User: The target is an HTH marR-type domain-containing protein.

Target sequence: MSASESTLPESDESTASWDDVRDLPPSAKLVAKVLEYNETLTQSQLADETLLPPRTVRYALNRLEEEGAVDSRFSFSDARKRLYTLAIEE

Starting minibinder: MSKYLKKKLKKLKKIIRDYKDWLDDDEEQIEKAIERNGDSEEVRDEFYVYALMRYLYEEIEKEDQ

In silico complex, binder last:
Amino acid sequence: MSASESTLPESDESTASWDDVRDLPPSAKLVAKVLEYNETLTQSQLADETLLPPRTVRYALNRLEEEGAVDSRFSFSDARKRLYTLAIEE
Amino acid sequence: MSKYLKKKLKKLKKIIRDYKDWLDDDEEQIEKAIERNGDSEEVRDEFYVYALMRYLYEEIEKEDQ
């Protein structure tokens, strides 16, 4: 199965896809995979799960947000913490 | 060494099993970034991620035979 689906698969601009993430830096791709597996995580949980420095995780999340590949919201129990969820459709 | 770390690494290996196709892309991206920008802090950070993923993938291959 190649990149599959047609000549111009990126026509779905409303929702990020794995093809959109594939061009991002390694850190962003790893964080996206970890979110796929774990659903919703904070930045510190992502650092723990990926074994990456917190700064690298933050950079990765910024890149994913720019691409629309993750959504974030503030935690109800701790408003200083953001919760990140993968926003990629299959 | 640590049981916690071993468990974390095992989980991460499961998560990245499909990453093989991306690993070559990562290497090429880093090489091009070095050519354009030199050895920046950003490039070093991403190289660390690539090196970690490559190490884990080689461990997966050893375990799978």

All structures and outcomes here are computed predictions, with no binding measured.

True or false: D26L, E42R and D64E together would boost the binder's predicted affinity.

Expert: True, predicted affinity goes up. In binder helix 2, Leu26 trades aspartate's salt bridge with target Lys29 for nonpolar contact, still resting on target Pro26. In helix 3, Arg42 stays against target Tyr59 but loses the hydrogen bond, while position 64 makes no lasting contact. No swap can be credited alone. This design becomes the parent sequence.

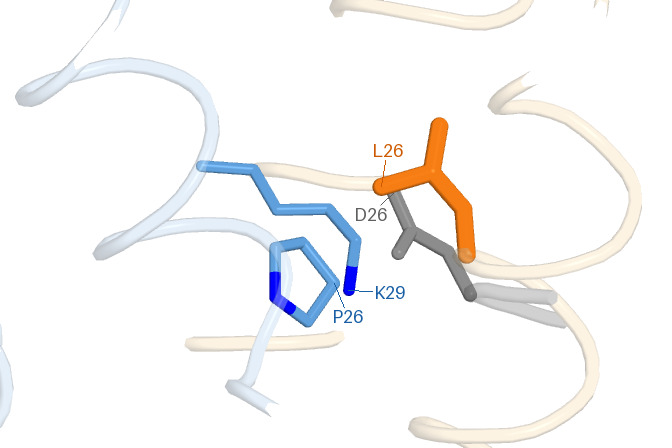
D26L beside target Pro26 and Lys29, with the old side chain gray, the new one orange and target residues blue. Only one of the repeated predictions is pictured each time, with dashes for its possible hydrogen bonds; the text follows the consensus of the predictions, so the two can differ.

User: Is the L12F, W22F, Q29R design a stronger or weaker binder than the parent sequence?

Expert: Far weaker, by prediction. In the parent, Leu12 in helix 1 meets target Thr50 and Leu51, Trp22 lies against target Trp18, Lys29 and Lys33, and Gln29 touches target Asp23 and Leu24. The variant cannot be placed reliably, so its contacts are unknown.

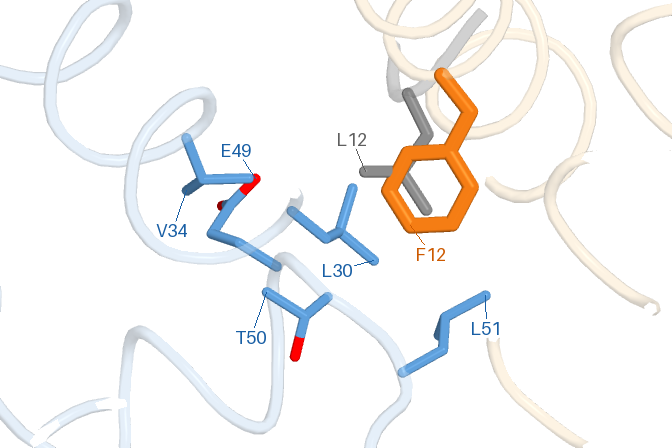
L12F near target Leu30, Val34, Thr50 and Leu51.

User: What is the expected binding outcome of Y19V?

Expert: Probably greatly diminished binding. Tyr19, in the binder's first loop, leans on target Lys33 and hydrogen-bonds to it. Valine keeps the nonpolar contact but has no hydroxyl, which may explain the drop in this sequence context.

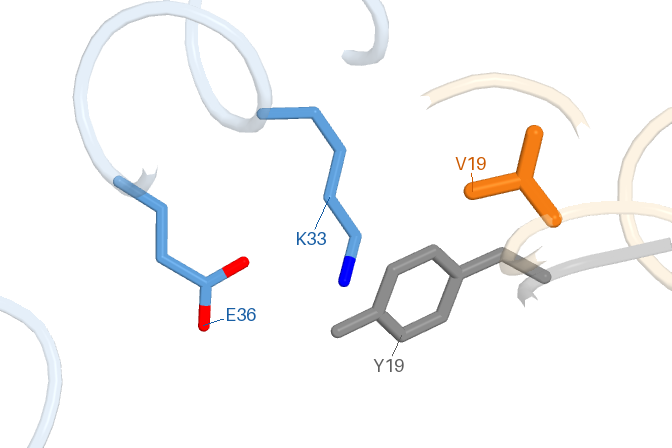
Y19V with target Lys33 and Glu36.

User: True or false: Y4K, Y19I, Q29L and D45E would raise affinity.

Expert: False; modelled affinity goes down. Lys4 and Ile19 lose the tyrosines' hydrogen bonds to target Asp48 and Lys33 respectively, and Leu29 only grazes the target. Glu45 keeps the salt bridge to target Arg55 and adds a hydrogen bond to target Thr56, apparently too little compensation.

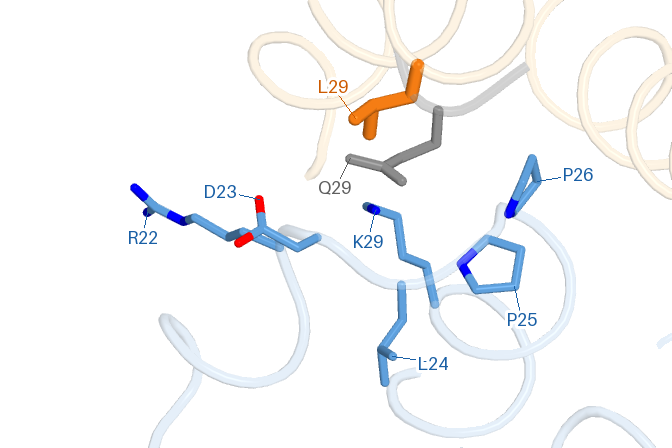
Q29L near target Arg22, Asp23, Leu24 and Lys29.

User: Does combining L5Y, K8R, K11E and Y19F give a stronger or weaker binder?

Expert: Much weaker in the prediction. Binder Lys11 reaches target Tyr37, Asn38 and Glu49, whereas Glu11 holds none of them, plausibly repelled by that glutamate. Arg8 bridges to target Glu49 but no longer Asp48, and Phe19 loses the hydrogen bond to target Lys33. Tyr5 remains on target Leu51.

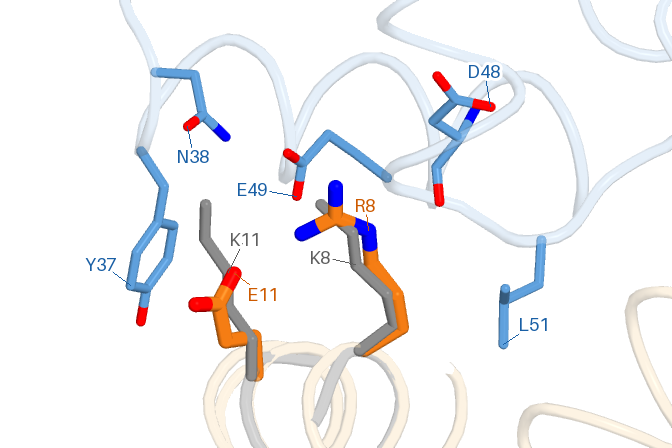
K8R and K11E with target Tyr37, Asn38, Asp48 and Glu49.

User: What is expected from L12F, D25Y, R42Q and V49L?

Expert: Probably much poorer binding, with no dependable docking. The parent's Val49, in helix 3, nestles among target Pro26, Ser27, Leu30 and Leu52. Larger side chains there and at binder position 12 may crowd the interface, though neither swap is isolated.

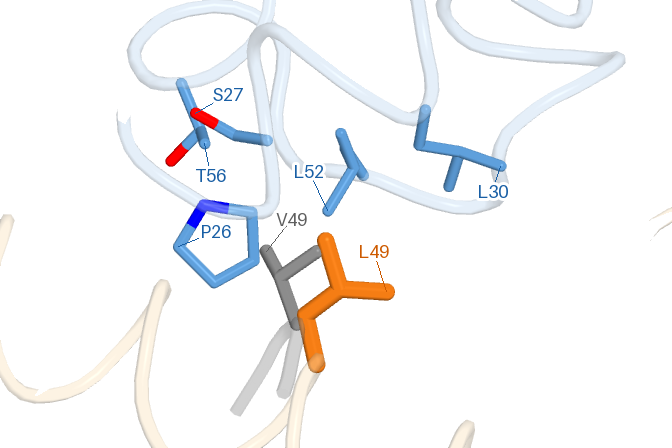
V49L among target Pro26, Ser27, Leu30 and Leu52.

User: True or false: L26K would boost affinity.

Expert: False; predicted affinity falls sharply, and the binder's placement becomes uncertain. Leu26 rests on target Pro26 and Lys29. Since both aspartate and leucine are accommodated here, the likely problem is a positive charge beside that target lysine.

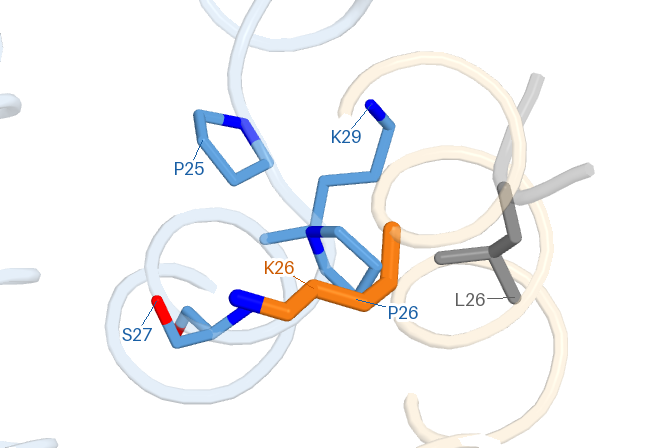
L26K overlaid on the parent's pose, near target Pro26 and Lys29.

User: Is the L26W, V49L, L52Q design stronger or weaker?

Expert: Predicted to be far weaker, with no clear binding arrangement. Binder positions 26 and 49 both adjoin target Pro26, so enlarging them may spoil the fit. Binder Leu52 only brushes target Thr50 in the parent, but its swap could also contribute.

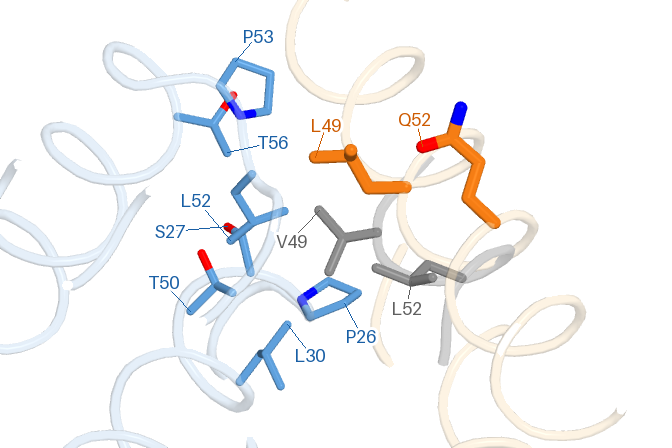
V49L and L52Q near target Pro26, Leu30, Thr50 and Leu52.

User: What is the expected outcome of L12I, D25E and E41A?

Expert: Probably a large loss of binding. Alanine cannot form Glu41's salt bridge to target Arg55. The other swaps reshape the side chain on target Thr50 and Leu51 and lengthen the one paired with target Arg22. Without a trustworthy complex, the cause remains open.

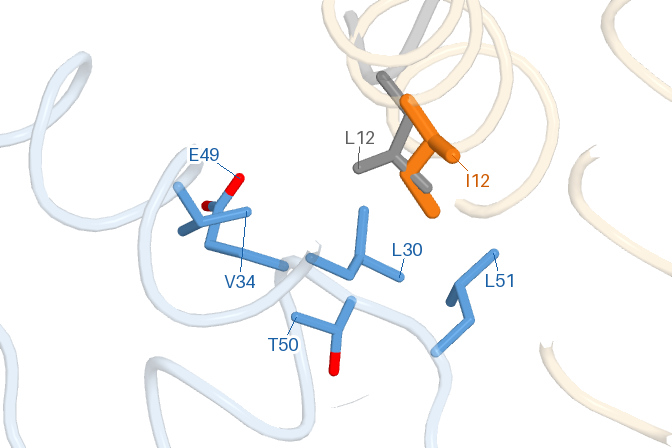
L12I near target Leu30, Val34, Thr50 and Leu51.

User: True or false: L9I, D25L and Y50F would increase affinity.

Expert: False; computed affinity drops. Ile9 draws away from target Leu51, as does binder Lys8. Leu25 gives up the salt bridge to target Arg22, while Phe50, like the tyrosine, only skims target Pro26. Looser packing around target Leu51 is one possible cause.

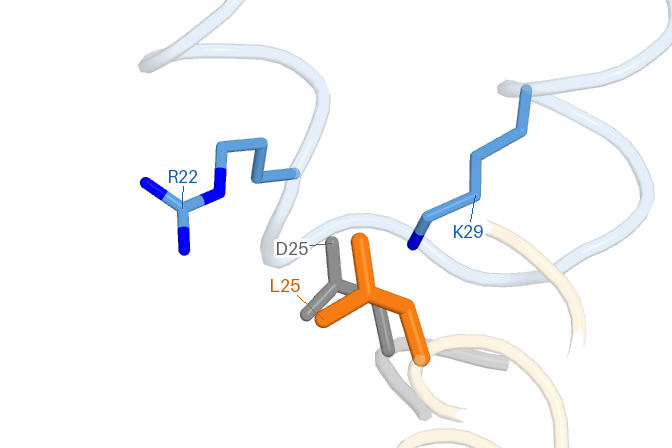
D25L with target Arg22 and Lys29.

User: Is the I16L, Y19V, N37E, S40T design stronger or weaker than the parent sequence?

Expert: Stronger, as modelled. In helix 1, Ile16 hardly reaches target Leu30, whereas Leu16 settles against both Leu30 and Lys33. Val19 again loses the hydrogen bond, but binder Asp18 and Asp21 gain salt bridges to target Lys33 and Arg22 respectively. Binder positions 37 and 40 stay off the interface.

Y19V alone is harmful, so its companions appear to compensate, with Leu16 a plausible but unproven reason. All four swaps enter the parent sequence.

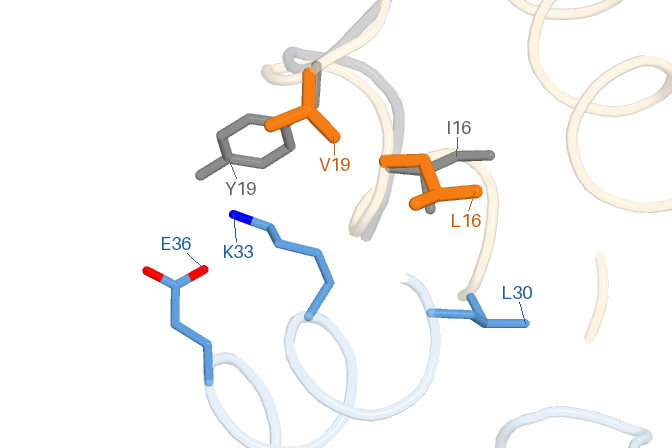
Y19V and I16L with target Leu30, Lys33 and Glu36.

User: What is expected from L9W, K14M, L16D and Q29M?

Expert: Probably greatly diminished binding. Asp16 forms a salt bridge with target Lys33 but gives up leucine's hydrophobic packing. Met29 loses glutamine's hydrogen bonds to target Lys29 and the target backbone from Arg22 to Leu24. Trp9 shifts from target Leu51 to Leu30, and Met14 leaves target Tyr37.

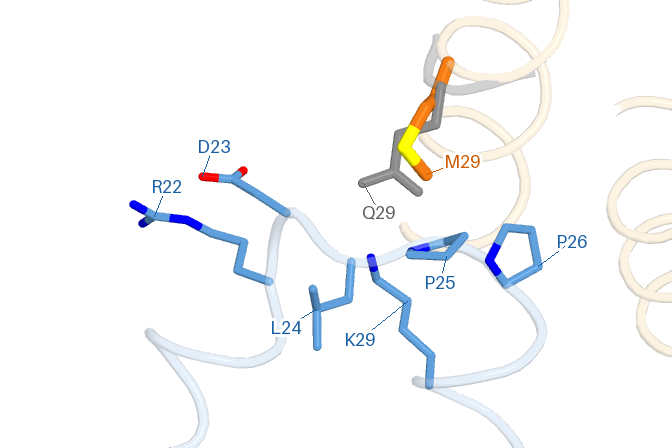
Q29M near target Arg22, Asp23, Leu24 and Lys29.

User: True or false: Y4L, K8Y and D21G would boost affinity.

Expert: False; predicted affinity goes down steeply. Leu4 loses the hydrogen bond to target Asp48. Tyr8 bonds to the backbone of target Glu49 but cannot replace lysine's salt bridges to both acids, and Gly21 loses the bridge to target Arg22. Charge pairing seems to matter here.

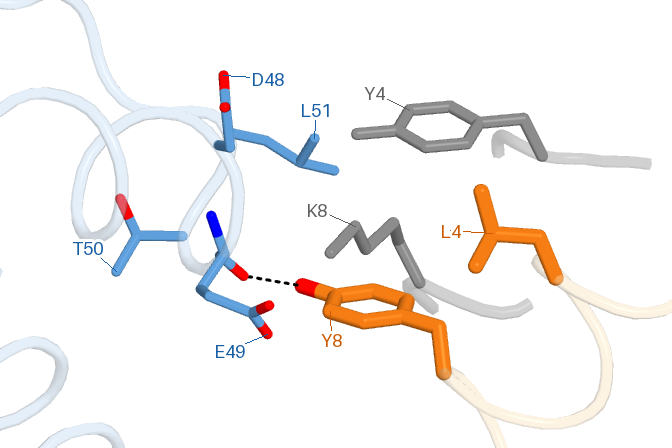
K8Y and Y4L with target Asp48, Glu49 and Leu51.

User: Is the D25I design a stronger or weaker binder?

Expert: Stronger, according to the prediction. In helix 2, Asp25 forms a salt bridge with target Arg22, while Ile25 only grazes target Arg22 and Lys29. The contacts do not explain the gain, but that bridge appears dispensable. The parent sequence now carries D25I.

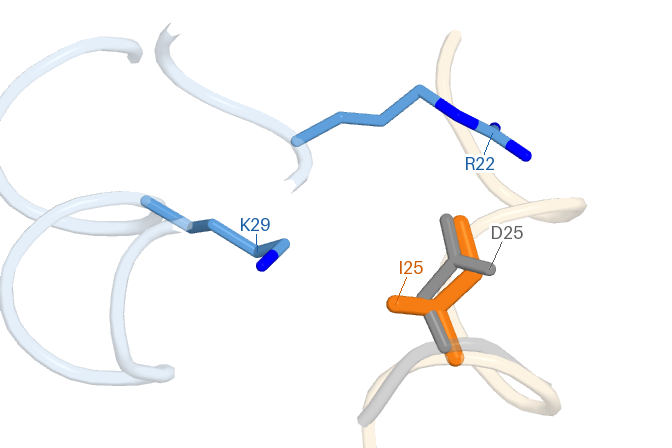
D25I with target Arg22 and Lys29.

User: What is the expected binding outcome of K11Q, V49W and L52W?

Expert: Probably far weaker binding, with no reliable placement. Gln11 lacks the charge that pairs with target Glu49. Two tryptophans in helix 3 may also be too bulky for the surface around target Leu30 and Leu52, where the small Val49 fits.

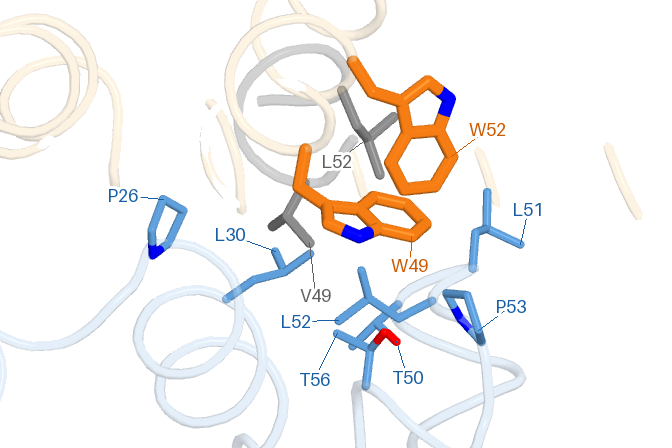
V49W and L52W near target Pro26, Leu30, Leu51 and Leu52.

User: True or false: Y4N, K11N, W22M and E46G would raise affinity.

Expert: False; expected affinity falls a long way, and no convincing complex emerges. Glycine removes the Glu46 side chain, which hydrogen-bonds to target Ser27 and its backbone, and may loosen helix 3. The other swaps replace the partners of target Asp48, Glu49 and Trp18, so the blame cannot be narrowed.

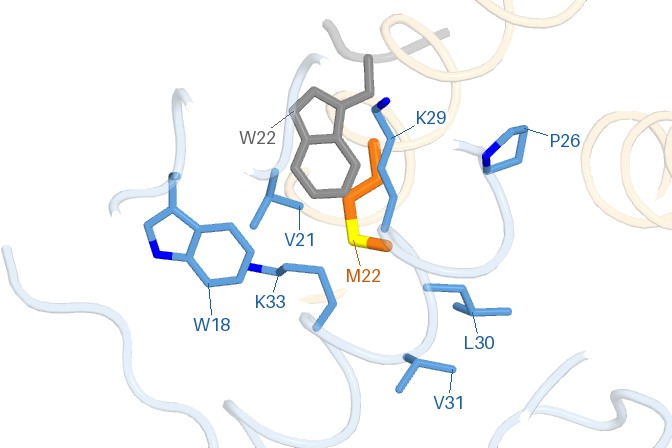
W22M overlaid on the parent's pose, near target Trp18, Lys29 and Lys33.

User: Is the Y4E, W22E, Y48G, A51L design stronger or weaker?

Expert: Much weaker, as computed. Glu22 loses tryptophan's broad contact with target Trp18, Lys29 and Lys33. Gly48 gives up tyrosine's packing against target Leu52 and Pro53 and its hydrogen bond to the backbone of target Leu51. Glu4 no longer bonds to target Asp48, perhaps through repulsion, and binder position 51 remains out of contact.

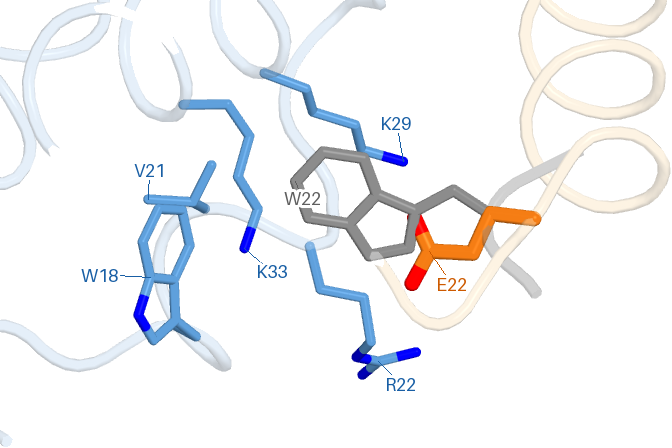
W22E near target Trp18, Lys29 and Lys33.

User: Which design is best overall, and what does this target want from a binder?

Expert: The best carries I16L, Y19V, D25I, D26L, N37E, S40T, E42R and D64E. It is predicted to bind far better than the start, with a confidently modelled interface.

Its sequence: MSKYLKKKLKKLKKILRDVKDWLDILEEQIEKAIEREGDTERVRDEFYVYALMRYLYEEIEKEEQ

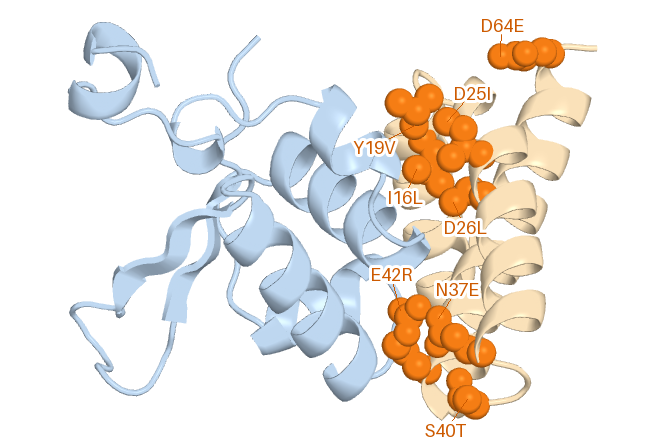
The final complex, with the target pale blue, the binder pale orange and changed side chains as orange spheres.

The predictions favor moderately sized hydrophobic side chains at the center: binder Leu5 and Leu12 on target Leu51, Ile15 and Leu16 around target Leu30, Lys33 and Val34, and Leu26 and Val49 on target Pro26. Aromatics suit binder positions 22 and 48, with tryptophan against target Trp18 and tyrosine against target Leu52 and Pro53.

Around these, they favor matched polar partners. Binder Tyr4, Lys8 and Lys11 face target Asp48 and Glu49, while Gln29 and Glu46 hydrogen-bond to the target backbone. Binder Asp18 pairs with target Lys33, Asp21 with target Arg22, and Glu41 and Asp45 with target Arg55. At binder position 25, isoleucine is preferred to a salt-bridging aspartate.

They disfavor lysine at binder position 26, and Val19 without its accompanying swaps. Extra bulk at binder positions 12 and 49, or replacing Lys8, Lys11 or Trp22, also looks best avoided, although that evidence comes only from combined swaps.